The target is NrdH-redoxin, a small bacterial redox protein with a thioredoxin-like fold.

Target sequence: MYMQIKIYSTPMCPYCHMLKDYLKGKGIQFEDINVATDEAAAEEMVKKSGQMGVPVSIIAKDDSTEEVIVGFDKARLNQILGIN

The binder is a 125-residue nanobody, numbered sequentially along its chain rather than by an antibody scheme.

Starting sequence: DVQLVESGGGLVNPGGSLRLSCAASGRTFSTRIMGWFRQAPGKEREFVVAINRRGITLDAVSLEGRFTISRDNAKNTVYLQINSLRPEDTAVYYCASMPFGFSYKTKDPDEWDYWGQGTLVTVSS

Predicted starting complex, target first:
């Protein structure tokens, strides 16, 4: 099963670094999108998540569904990504 | 350091419109997320609308687009245009500020670090 993971983040965001380190530690690939410099991505993040803050994870599944995770929600990441 | 002062509150008739202003002083206004909250008597402070430094906005869905935020960075001022006023819109309206890029819970009042003193809007019934 292939999932495409986008992480909306900024360089100054500690929770963003924790999230990315967690996923890297699990061997999970993701696209890192810097919303401080990408205004179109920032607008998409707000529209899809209902939040102006980072991090936001968008996980696109094989069946064309998307999951939106606000913040570093380890429990929900584990559930969606099948970790443990 | 940011100080926020709201103005423009008052008594209005149902169906009317009102424009609130929030004058900001201090450094860094142009880089912050600005927003409006309100608190009706006996209720918790609730999110109304926010605007980021680039003009992207986020509205509370339950308010049905009747509340429009804008900002004028040259004047260090944030505005709230309230249209089609209803008696349930009666509340103290607060201007608030938060840093960009650090918070993920925009609608949570505890995430906002600077607050105005509030301005009362009363909609007659």

The site on the target spans loop residues Thr10, Met12, Val35, Ala36 and Gly50 to Pro55, helical residues Pro14, Tyr15, Glu39, Ala42, Glu43 and Val46, and a patch at Val70 and Gly71. All structures and outcomes here are computed, and none has been tested in the laboratory. Each step makes substitutions in the incumbent, the best binder so far.

## Step 1

Q: What does Gly101Arg do in CDR3?

A: The variant ranks lower and is dropped. Gly101 hydrogen-bonds through its backbone to the target's Thr10, whereas the arginine variant has no reliable placement. A long side chain may not fit this close approach.

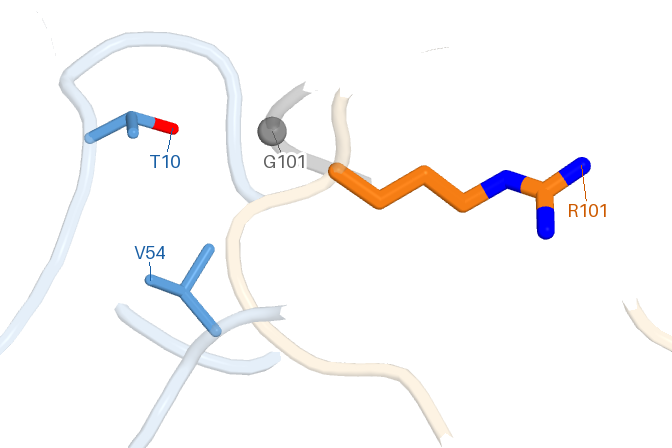
Gly101Arg overlaid on the earlier pose near target Thr10 and Val54, with the old residue gray, the new orange and the target blue. Each close-up shows one of several predicted models, with close polar atoms joined by dashes; the text counts only contacts that most of the models share.

## Step 2

Q: How do Phe100Ile and Phe102Tyr fare together in CDR3?

A: They are predicted to weaken binding and are discarded. Phe100 rests on the target's Thr10 and Ala36, and Phe102 on its Met12 and Pro14. Losing a ring or adding a hydroxyl could disturb this packing, but the new pose is too uncertain to say.

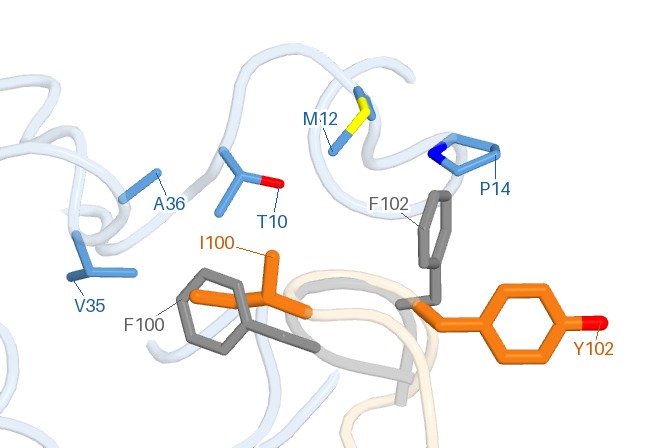
Phe100Ile and Phe102Tyr with target Thr10, Met12, Pro14, Val35 and Ala36.

## Step 3

Q: What follows from Ile56Val in CDR2 with Ser103Thr in CDR3?

A: The ranking is about level, so the incumbent stays. The shorter valine keeps the target's Glu43 and Val46 but loses Ala42. Thr103 retains the backbone bond to target Val54, though not to Gly53, and binder Asn52 leaves target Met52. These similar side chains seem tolerated.

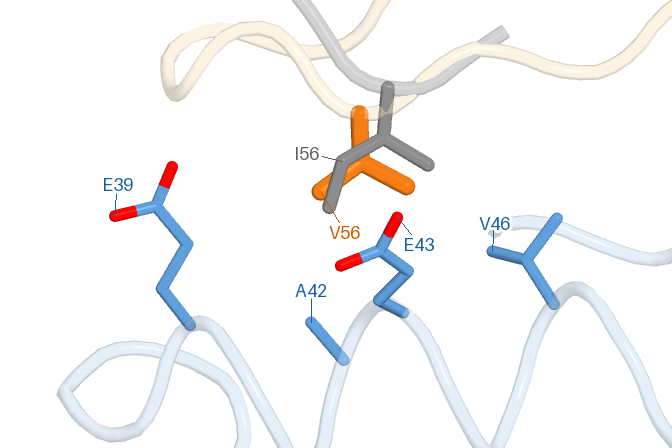
Ile56Val with target Glu39, Ala42, Glu43 and Val46.

## Step 4

Q: What about Ile33Arg in CDR1 with Ser103Asn?

A: The pair is inferior by the score and is set aside. Ile33 lies against the target's Met52, and Ser103 pairs with target backbone. The variant cannot be placed with confidence. A charge beside methionine is plausibly unfavorable, but either substitution could be responsible.

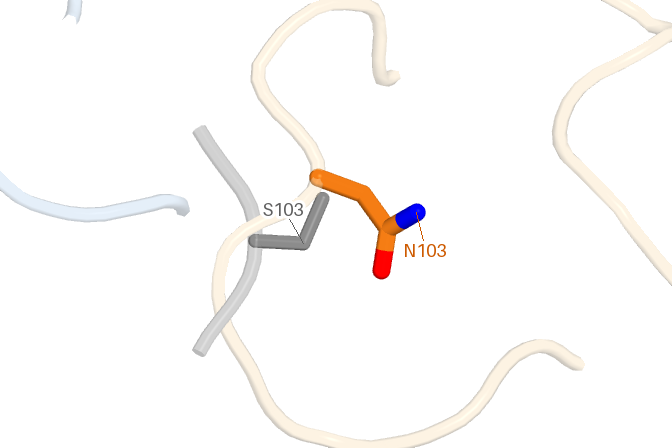
Ser103Asn, with no target residue near enough to draw.

## Step 5

Q: How does the binder take Arg54Asn in CDR2 and Thr106Tyr in CDR3?

A: Predicted affinity falls, and neither is kept. Arg54 forms a salt bridge with the target's Glu39, while Thr106 hydrogen-bonds to its Gln51 and Met52. Asparagine removes the charge and tyrosine adds bulk, but no dependable pose shows which matters.

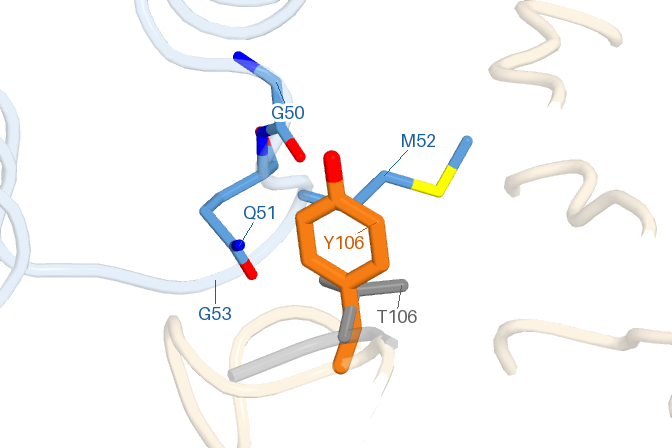
Thr106Tyr overlaid on the earlier pose beside target Gly50 to Gly53.

## Step 6

Q: What is the effect of Phe100Pro alone?

A: It brings a predicted loss and is rejected. Proline removes the ring lying on the target's Thr10 and Ala36 and constrains the backbone. Either effect might explain why the binder's position becomes uncertain.

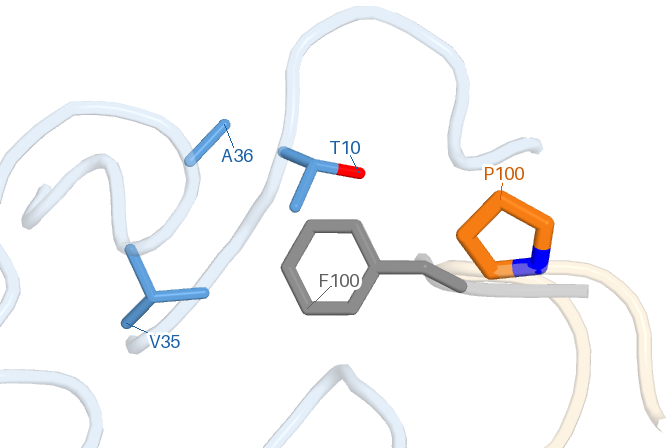
Phe100Pro with target Thr10, Val35 and Ala36.

## Step 7

Q: What happens with Phe100Asp and Tyr104Asp in CDR3?

A: This variant ranks far lower and goes no further. Besides Phe100's packing, the incumbent has Tyr104 covering the target's Gly53, Val70 and Gly71. Charged aspartates probably suit these largely nonpolar surfaces poorly, and no credible pose emerges.

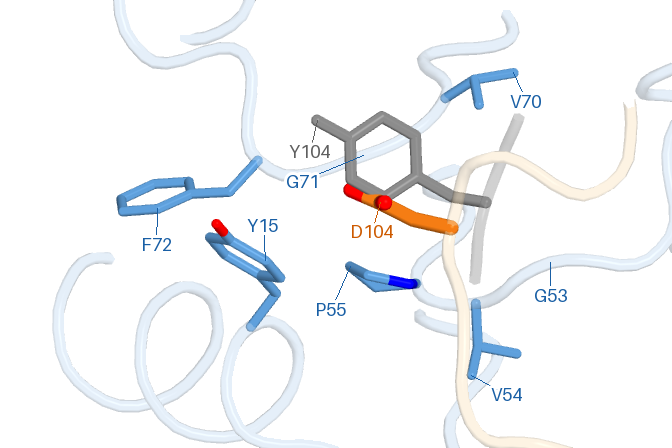
Tyr104Asp with target Tyr15, Gly53 to Pro55 and Val70 to Phe72.

## Step 8

Q: How does Tyr104Phe compare?

A: Predicted affinity hardly moves, and tyrosine stays. Phenylalanine only grazes the target's Gln51, Gly53, Val54 and Val70, and binder Arg53, Arg54 and Phe100 also lose contacts. The hydroxyl appears dispensable, though the thinner contacts do not explain the level result.

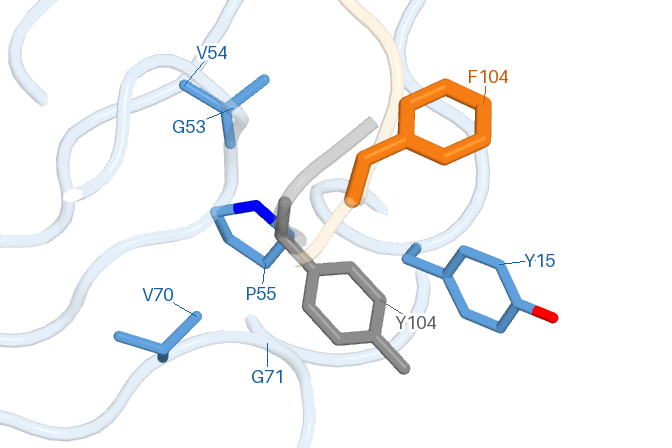
Tyr104Phe with target Tyr15, Gly53 to Pro55, Val70 and Gly71.

## Step 9

Q: What comes of Ile51Asp in CDR2 with Gly101Leu?

A: The pair ranks lower and is not adopted. Ile51 only brushes the target's Met52, so aspartate might instead upset the nanobody's own packing. Leucine could crowd Gly101's bond to target Thr10. With the pose unresolved, both remain guesses.

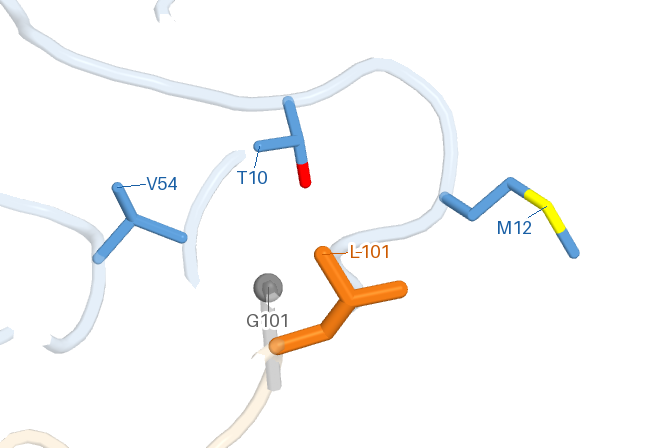
Gly101Leu with target Thr10, Met12 and Val54.

## Step 10

Q: What does Thr106Ile do?

A: It is predicted to strengthen binding and makes a new incumbent. Isoleucine trades threonine's hydrogen bonds for packing on the target's Met52 and Gly53. Binder Tyr104 gains a backbone bond to target Val54 and contact with Pro55, and binder Lys105 bonds to target Tyr15. Although Ile56 and Leu58 in CDR2 lose some packing, a reseated CDR3 may account for the result.

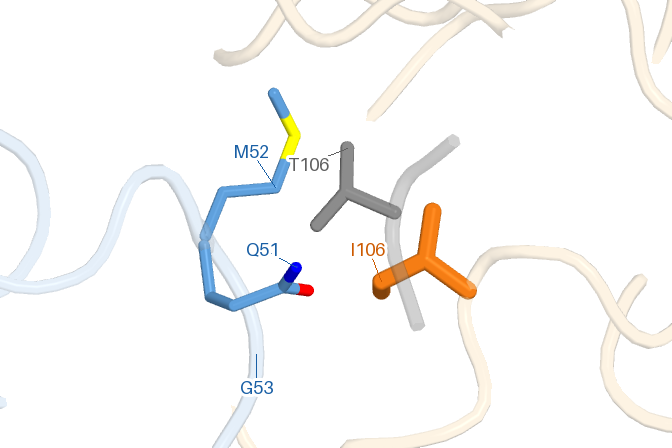
Thr106Ile with target Gln51, Met52 and Gly53.

## Step 11

Q: Where does Leu58Thr in CDR2 leave the design?

A: It scores about the same and is not retained. Leucine and threonine both merely skim the target's Gly50, Gln51 and Met52, so little seems at stake in this pose.

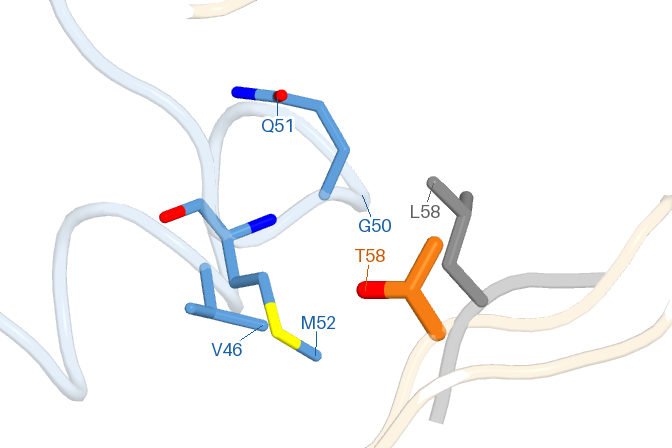
Leu58Thr with target Val46, Gly50, Gln51 and Met52.

## Step 12

Q: And Asn52Tyr in CDR2 together with Leu58Thr?

A: The pair is superior by the score, and both carry forward. Tyrosine, like asparagine, lies on the target's Met52, and Thr58 now settles against its Gln51. Binder Tyr104 exchanges target Pro55 for Gly53. Since Leu58Thr alone is neutral, the ring is the likelier cause, perhaps through favorable aromatic packing on methionine, though the two may cooperate.

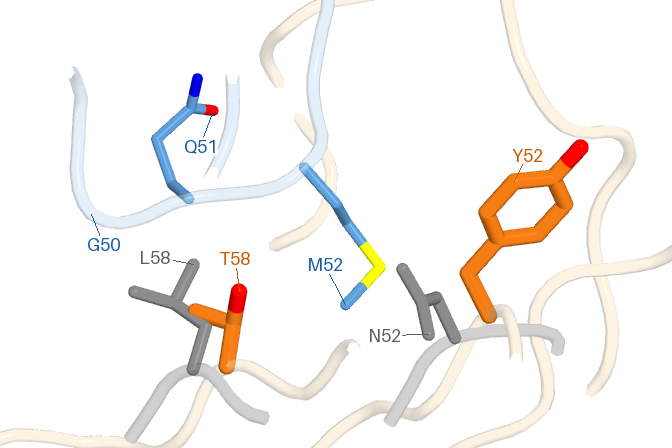
Asn52Tyr and Leu58Thr with target Gly50, Gln51 and Met52.

## Step 13

Q: How do Arg53Gly in CDR2 and Gly101Leu perform?

A: The predicted loss is large, and the incumbent stands. Arg53 now supplies the salt bridge to the target's Glu39, which glycine cannot make, and leucine may again crowd target Thr10. The model finds no trustworthy arrangement, and the two effects cannot be separated.

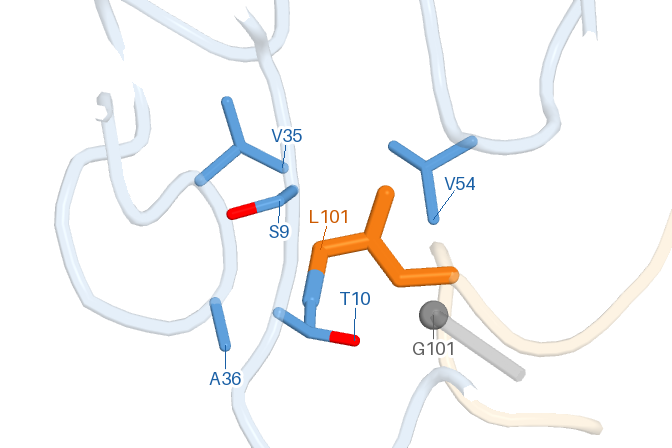
Gly101Leu with target Ser9, Thr10, Val35, Ala36 and Val54.

## Step 14

Q: What results from Tyr52Trp with Ile106Thr?

A: Predicted affinity rises, and this variant becomes the incumbent. The larger tryptophan reaches the target's Ala42 as well as Met52, while the restored Thr106 makes only glancing contact. Binder Thr58 gains a bond to target Gly50 and packing on Met52, and binder Ile56 meets target Glu39. Arg53 loses its salt bridge and Tyr104 some packing. Broader coverage by tryptophan is a plausible cause, but it is not tested alone.

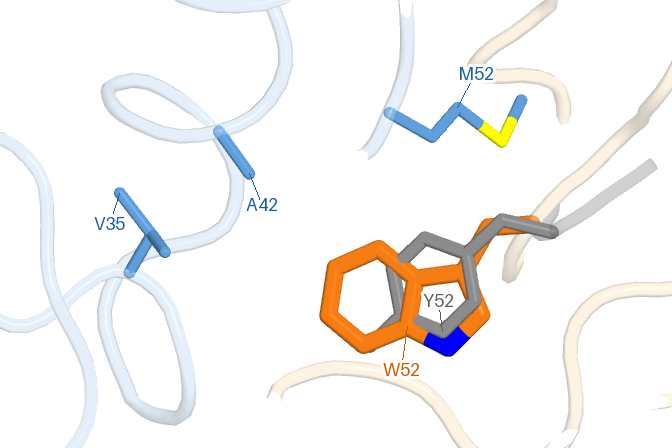
Tyr52Trp with target Val35, Ala42 and Met52.

## Step 15

Q: What do Phe100Gly and Phe102Tyr do together?

A: They are far inferior by the score and are discarded. Glycine gives up Phe100's packing, now on the target's Val35, and Tyr102 only skims target Met12, where phenylalanine sat firmly. Despite new contacts from binder Arg53 and Thr106, Ser103 loses its bond to target Val54 and Lys107 its bond to target Gly50, suggesting that CDR3 loosens.

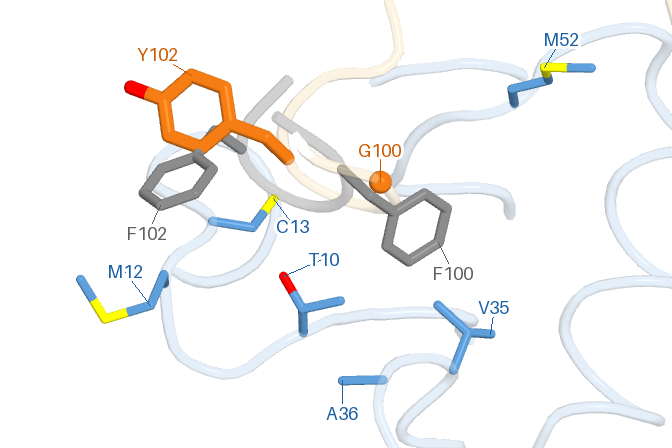
Phe100Gly and Phe102Tyr with target Thr10, Met12, Cys13, Val35, Ala36 and Met52.

## Step 16

Q: How do Thr58Ser and Thr106Gln turn out?

A: The variant ranks lower, so the incumbent remains. Serine loses threonine's bond to the target's Gly50 and its packing on Met52. Gln106 engages target Gln51 and Met52, and binder Asp59 bonds to Gly50. These additions apparently fail to compensate, as binder Arg53 and Ile56 also leave target Glu39 and Lys107 releases Gly50.

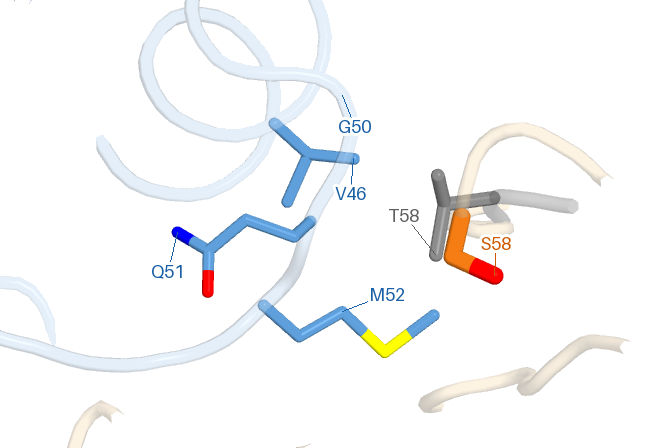
Thr58Ser with target Val46, Gly50, Gln51 and Met52.

## The resulting design

The best design comes from step 14 and differs from the start by Asn52Trp and Leu58Thr. It ranks far higher than the start, with a confidently modelled interface.

Final sequence: DVQLVESGGGLVNPGGSLRLSCAASGRTFSTRIMGWFRQAPGKEREFVVAIWRRGITTDAVSLEGRFTISRDNAKNTVYLQINSLRPEDTAVYYCASMPFGFSYKTKDPDEWDYWGQGTLVTVSS

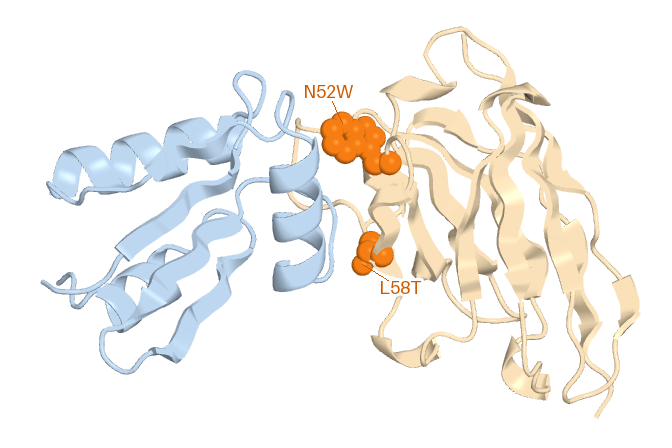
The final complex, with the target pale blue, the binder pale orange and the changed side chains as orange spheres.

Q: What does this target want from a binder?

A: The predictions favor enclosing the target's Met52 with binder Ile33, Ala50, Thr58 and a large aromatic at position 52. Beside them, a branched nonpolar residue at 56 covers the target helix, and Arg53 touches target Ala36 and Glu39, though a salt bridge appears optional.

In CDR3, they favor phenylalanines at 100 and 102 against target Val35 and Met12, glycine at 101 beside target Thr10, a small residue at 103 and an aromatic at 104. The backbones of these last two pair with target Val54, while binder Lys105 and Lys107 bond to target Tyr15 and Gly50. Position 106 accepts threonine or isoleucine, depending on context.

The predictions discourage bulk at 101, losing the ring at 100, and charges against the nonpolar patches, although much of that evidence comes from paired substitutions.